Scientist: The starting design is a 75-residue minibinder against an HTH hxlR-type domain-containing protein from Bacteroidota.

The target sequence: MALRKENSTNSINYKIISDCSDLVYAIAIFGGRWKVLILRELEEGKMRFTELKNAMPKITERILSLQLKELEYHGLISRTLHSSVPPKVEYELTEIGIELIPIWETLSSWGSKHRKLNQLT

The starting binder: SEAAFRRVYEEFKRVYEALFGDLFDDEEDPEGDAALRAFAESKGLDDEDAYIFLYLLLDPDKAEAEFEEYLRARQ

In silico complex, binder last:
């Protein structure tokens, strides 16, 4: 999902997603280059921003921040500011975010099959 | 002071807008990221401060309440 500069707004793009089929809606919520990778990193537990960045070295800090904000907005992750010294922010999957794990594992299995079929043809 | 730290946050927001205001949310600009980090470092922000500021500017409706929480945690 991408936002256009002048002739589109977040509210317009959000409405288009809200009016689409449930499948298209689900793909828009967690789909894309980075969101599934972020969610998979969080399968093992809470992570700080720096730890996520280190696990995905090709993502920029700005893009990671935007991806995390979208995931939080849609309720797939939660963010906690800890009162440690210095202060630290941690991210973790929500219950609904955890429900995605078997879904993308199933999608990954299908992808593996499809990749093998393409190699044979 | 709190007022000075709030001023740095407002400057950080203006720099972010100047660097990235014309970009789509999925558009990468590693040079812009480096420039924003250099700005943050020039103001004495460590990496965690900068990451928190990035989050806050992306949610301006919550920014005041979360900024006050950050300040309390910053001690």
């Amino acid at each position: 999902m991408a936002l256009r500069k002048e002739n589109s707004t977040n509210s317009i793009n959000y409405k288009i997603i809200s009016d689409c089929s449930d499948l298209v809606y689900a793909i828009a919520i967690f789909g894309g280059r980075w969101k599934v990778l972020i969610l998979r990193e969080l399968e093992e537990g809470k992570m700080r921003f720096t730890e996520l960045k280190n696990a995905m070295p090709k993502i920029t800090e700005r893009i990671l921040s935007l991806q995390l904000k979208e995931l939080e907005y849609h309720g797939l992750i939660s963010r906690t500011l800890h009162s440690s010294v210095p202060p630290k922010v941690e991210y973790e999957l929500t219950e609904i975010g955890i429900e995605l794990i078997p879904i993308w594992e199933t999608l990954s299995s299908w992808g593996s099959k499809h990749r093998k079929l393409n190699q044979l043809t | 002071s709190e007022a000075a730290f709030r001023r740095v946050y407002e400057e950080f927001k203006r720099v972010y807008e100047a660097l990235f205001g014309d970009l789509f949310d999925d558009e990468e600009d590693p040079e812009g990221d480096a420039a924003l980090r250099a700005f943050a470092e020039s103001k004495g922000l460590d990496d965690e401060d900068a990451y928190i500021f990035l989050y806050l500017l992306l949610d301006p409706d919550k920014a005041e309440a979360e900024f006050e929480e950050y300040l309390r945690a910053r001690q």

How does it sit?

Colleague: Structures and outcomes here are all computed predictions, with no binding measured. The binder surrounds target R62 with Y16 and F20 from helix 1, and L23 and backbone groups from the following loop. Helix 2 meets target T60 and E61, helix 3 lies across a surface including target F49, L66 and R79, and helix 4 reaches target L81 and P87.

Scientist: With that as the baseline, what does E27->D in the binder's loop do?

Colleague: It ranks about level. Either residue hydrogen-bonds to target R62 through its backbone, so side-chain length probably matters little. E27 stays.

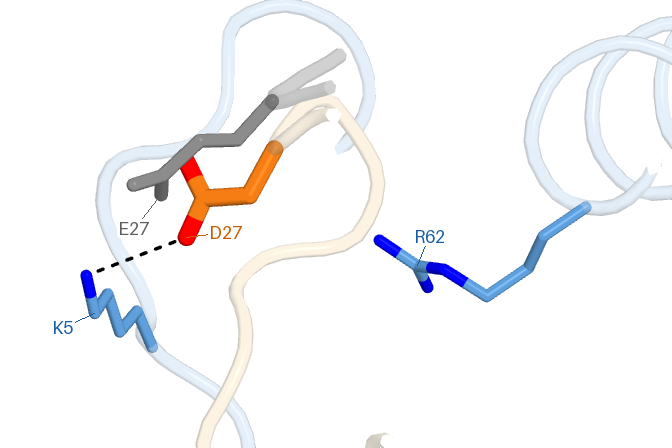
E27->D near target K5 and R62, with the old side chain gray, the new one orange and target residues blue. The close-ups each come from a single predicted structure, whose polar contacts are dashed; the text follows the consensus of the predictions, so the two can differ.

Scientist: And D33->H, in helix 2?

Colleague: That underperforms in silico. D33 rests against target T60 and hydrogen-bonds to the backbone of target E61 and R62. The variant has no reliable placement, but a small carboxylate suits backbone NH groups, and a bulkier ring may be unable to replace it.

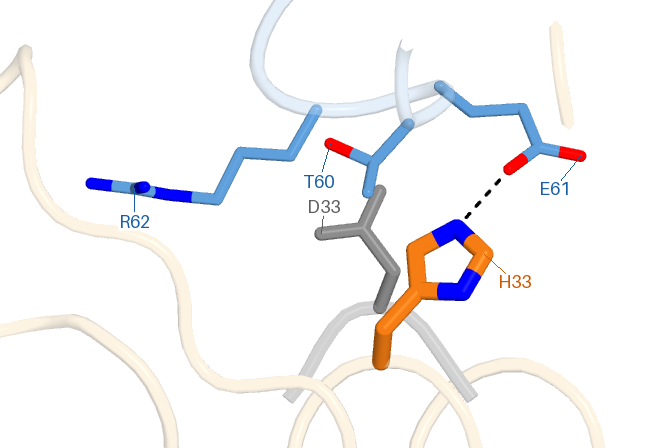
D33->H with target T60, E61 and R62.

Scientist: What about Y16->N in helix 1?

Colleague: It is a predicted loss. The tyrosine lies against target R62 and hydrogen-bonds to it. Asparagine is plausibly too short to do both, though the variant's binding position is uncertain.

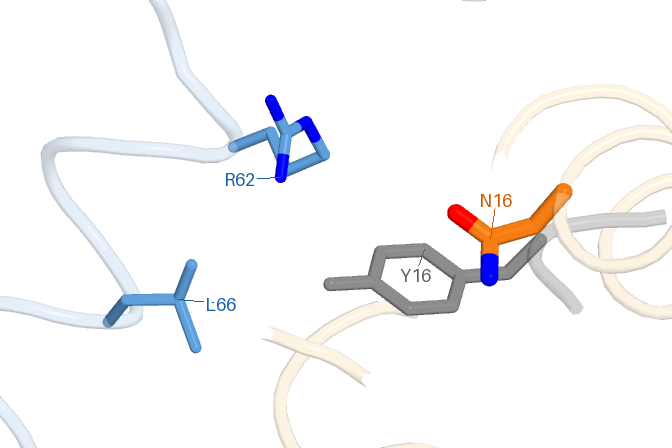
Y16->N with target R62 and L66.

Scientist: Suppose E27->K in the loop comes with L54->D in helix 3?

Colleague: The pair underperforms in silico, without a dependable pose. L54 sits against target E61, where aspartate would bring like charges together. Lysine would put a positive charge near target R62, which the E27 backbone binds. Either could be responsible.

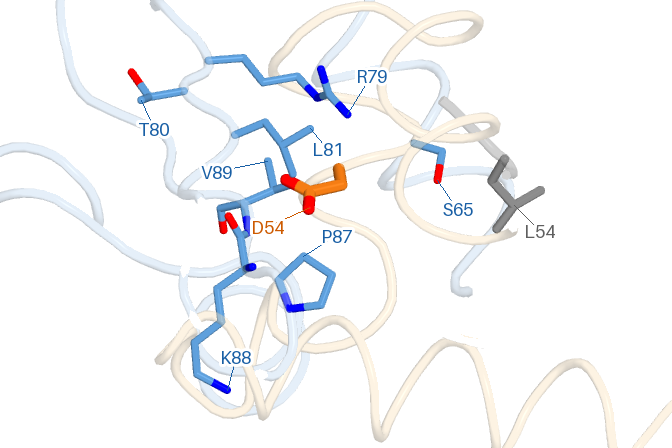
L54->D, with the variant overlaid on the earlier pose, among target residues including S65, R79 and V89.

Scientist: How do D26->M in the loop and P30->H in helix 2 fare?

Colleague: They give a predicted loss. D26 only grazes target I63, as P30 does target T60, and the variant cannot be placed with confidence. Such faint contacts don't explain the result.

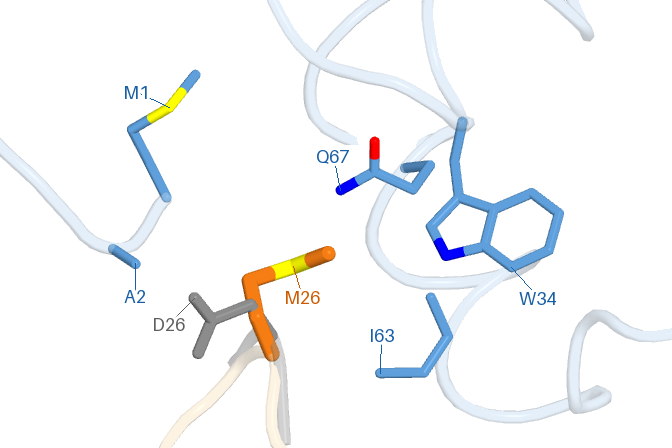
D26->M with target residues including W34, I63 and Q67.

Scientist: What does L56->I do in helix 3?

Colleague: It outperforms the start in silico and becomes the baseline. Neither side chain consistently touches the target. Elsewhere, binder L54 and the D25 backbone pick up target R62, while Y16 stops resting against it. Binder E66 loses its salt bridge to target R79, and binder E69 leaves target L81. The differently branched side chain may shift how the helices settle.

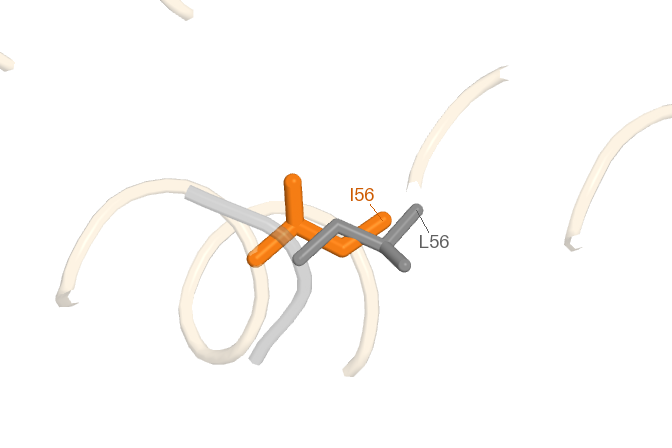
L56->I, with no target residue near enough to draw.

Scientist: And two loop mutations, E28->V with D59->L?

Colleague: A large predicted loss follows, with no trustworthy pose. E28 forms a salt bridge with target R33 and touches target I63, while D59 lies against target I12 and K69. Removing acids beside basic residues is a plausible cost, but the two effects cannot be separated.

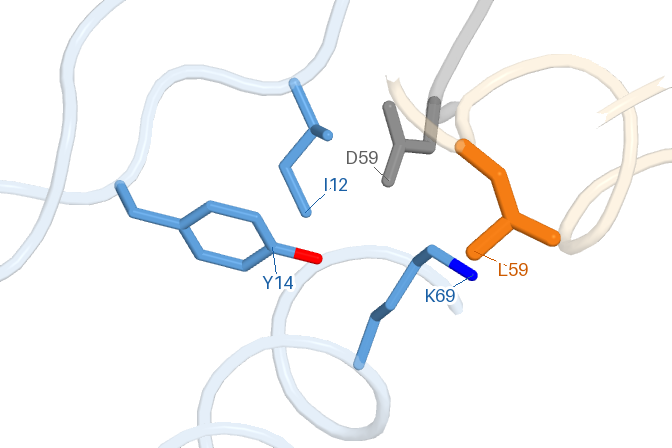
D59->L, with the variant overlaid on the earlier pose, near target I12, Y14 and K69.

Scientist: What about L23->S in the loop with L57->Q in helix 3?

Colleague: This variant underperforms in silico. L23 brushes target T9 and R62, and L57 brushes target N10; neither polar replacement holds a contact. Binder D33 trades its hydrogen bond to the target R62 backbone for one to T60. Binder Y16 and F24 gain packing against target R62 and L66 respectively, apparently too little to compensate.

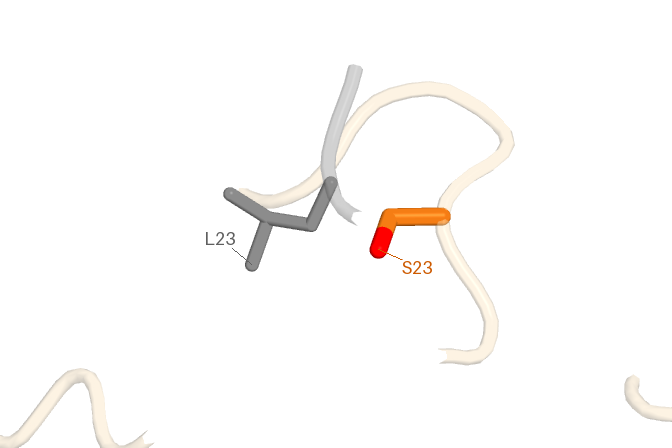
L23->S, with the old binder overlaid on the new pose and no target residue near enough to draw.

Scientist: How does L54->Y compare?

Colleague: It registers a predicted loss. In the baseline, this leucine fits among target E61, R62 and S65. Tyrosine may be too large for that space, although its pose is too uncertain to show this.

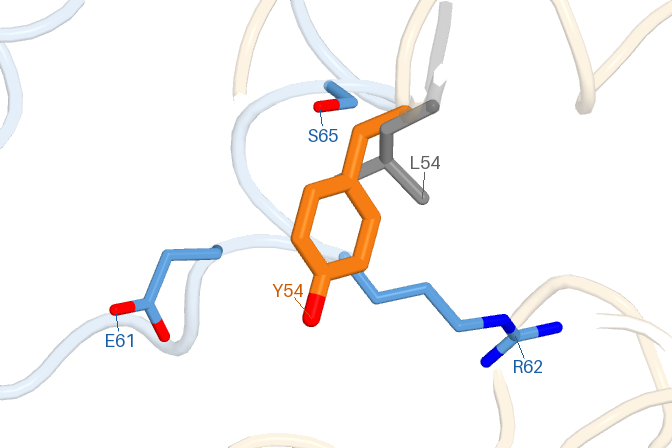
L54->Y with target E61, R62 and S65.

Scientist: And G21->E, in the loop after helix 1?

Colleague: The prediction is essentially unchanged, so G21 stays. Its backbone hydrogen bond to target T9 gives way to glancing contacts with target T9 and N10. Binder Y16 gains contact with that N10, while the binder's D25 backbone releases target R62. These exchanges may cancel.

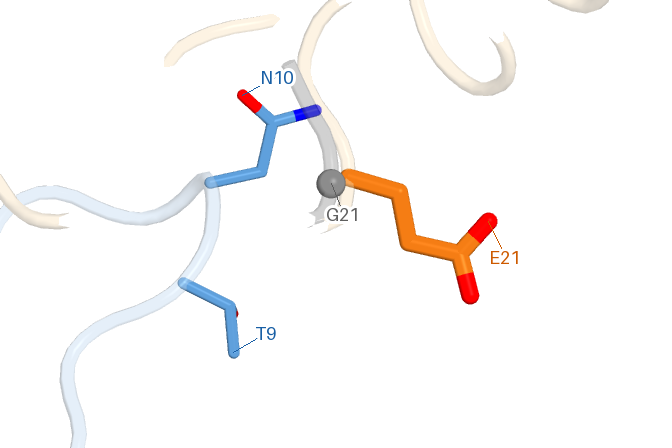
G21->E with target T9 and N10.

Scientist: What happens with I52->S in helix 3?

Colleague: It brings a large predicted gain and joins I56 in the baseline. Isoleucine leans on target V89, whereas serine hydrogen-bonds to target R79. Binder D33 also gains a hydrogen bond to target T60, binder E48 meets target P86, and binder A73 pairs backbone to backbone with target S84. A small polar residue seems to suit the arginine and may let neighboring segments seat better.

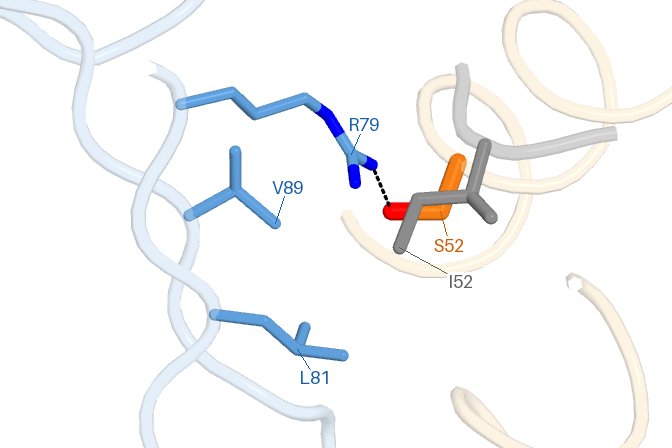
I52->S with target R79, L81 and V89.

Scientist: What of D46->S, in the loop before helix 3, with L58->A in that helix?

Colleague: Together they outperform the baseline in silico, and both are kept. Serine touches target P86 more lightly than aspartate does, and position 58 moves from target S65 and L66 to L66 and K69. Binder L23 settles onto target R62 as L54 leaves it. Binder E28 loses its packing against target I63, and D33 its bond to target T60. Smaller side chains may ease the fit, but neither mutation can be credited alone.

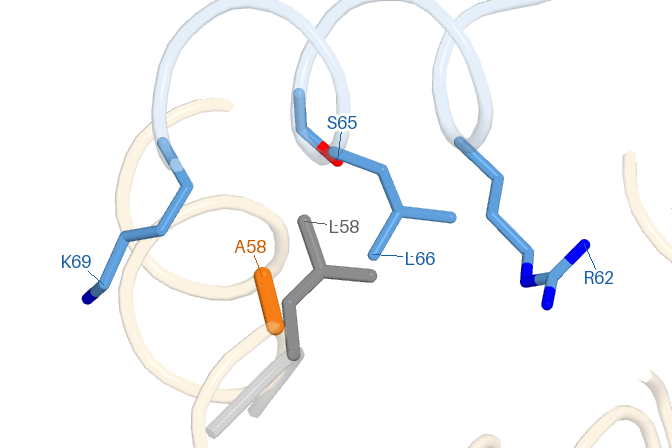
L58->A with target R62, S65, L66 and K69.

Scientist: And L23->D on that baseline?

Colleague: It underperforms in silico. Leucine's contact with target R62 disappears, as does the binder F24 backbone bond to that arginine, although binder D33 regains its bond to target T60. An acid might seem a natural partner for arginine, but this position appears to favor nonpolar contact, consistent with the variant carrying L23->S.

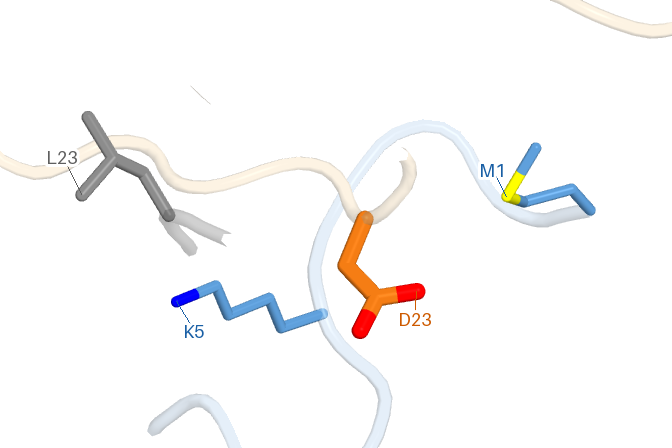
L23->D, with the old binder overlaid on the new pose, near target M1 and K5.

Scientist: What does the loop mutation E28->D do?

Colleague: It is a near tie, and E28 remains. Glutamate skims target W34 and I63, while aspartate touches and hydrogen-bonds to target T60, which binder P30 now also meets. Added contacts need not improve a design.

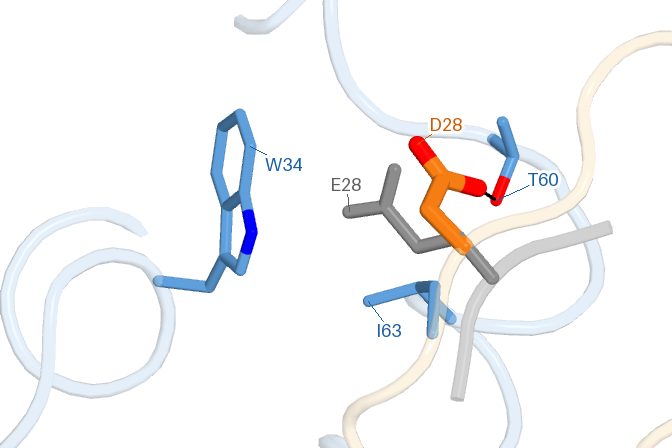
E28->D with target W34, T60 and I63.

Scientist: How about R37->N in helix 2?

Colleague: That is neutral in silico and is not carried forward. A hydrogen bond replaces the salt bridge to target E61, and binder D59 gains contact with target K69. A neutral polar partner seems adequate for this glutamate.

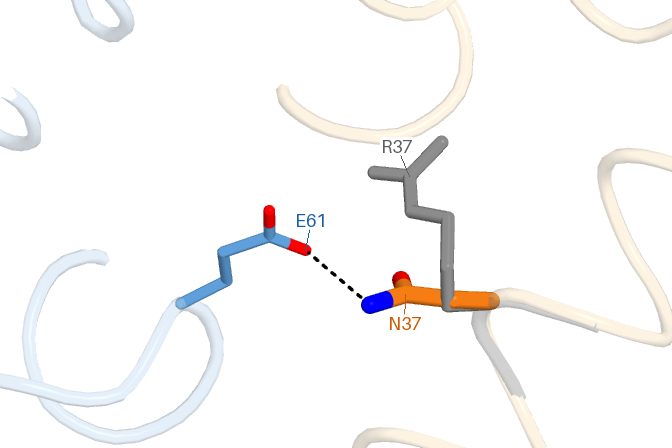
R37->N with target E61.

Scientist: And G21->R?

Colleague: There is no clear predicted change, so the baseline holds. Neither glycine nor arginine keeps a target contact in this background, which may explain the tolerance.

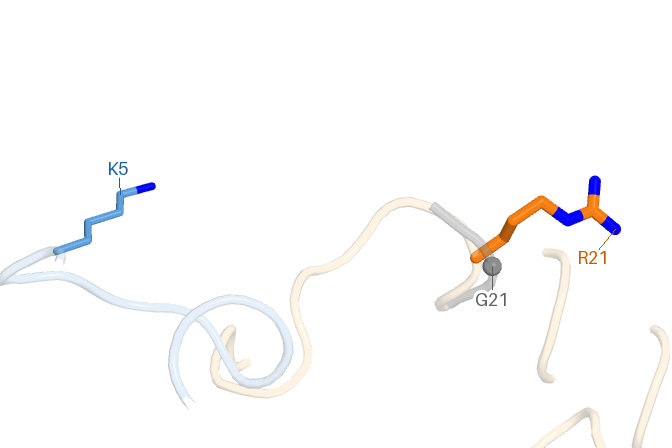
G21->R near target K5.

Scientist: Which design ranks highest overall?

Colleague: The one carrying D46->S, I52->S, L56->I and L58->A. It far outperforms the start in silico and has a confidently predicted interface.

Its sequence: SEAAFRRVYEEFKRVYEALFGDLFDDEEDPEGDAALRAFAESKGLSDEDAYSFLYILADPDKAEAEFEEYLRARQ

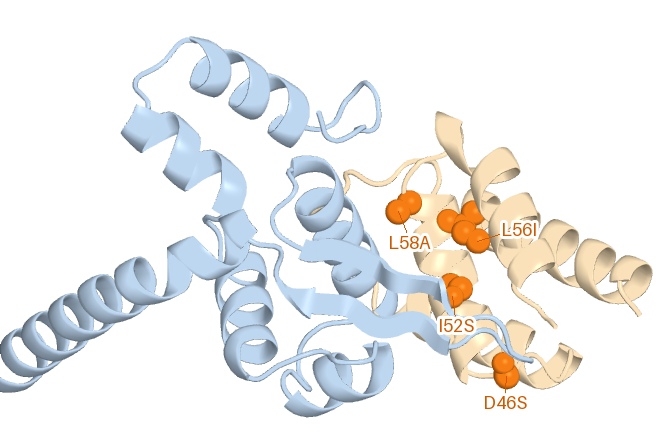
The final complex, with the target pale blue, the binder pale orange and side chains that differ from the start as orange spheres.

Scientist: So what does this target want from a binder?

Colleague: The predictions favor enclosing target R62 with aromatic and nonpolar side chains, here binder Y16, F20 and L23, supported by backbone bonds from F24 and E27. They favor aspartate at binder position 33 against that arginine's backbone. Beside target E61, they favor leucine at binder position 54 and accept either a charged or a neutral hydrogen-bond donor at 37.

Along helix 3, binder E48 pairs with target R48, Y51 covers target F49 and T50, and Y55 hydrogen-bonds to target E72. A small polar residue at binder position 52, facing target R79, gives the clearest predicted gain from one mutation. Isoleucine at 56 is also favored, as are small residues at 46 and 58 taken together. The binder's C-terminal end covers target L81 and P87 and pairs with the backbone of target S84.

The predictions argue against histidine at binder position 33, tyrosine at 54, and short polar residues at 16 or 23. They argue most strongly against making both loop acids, E28 and D59, hydrophobic at once.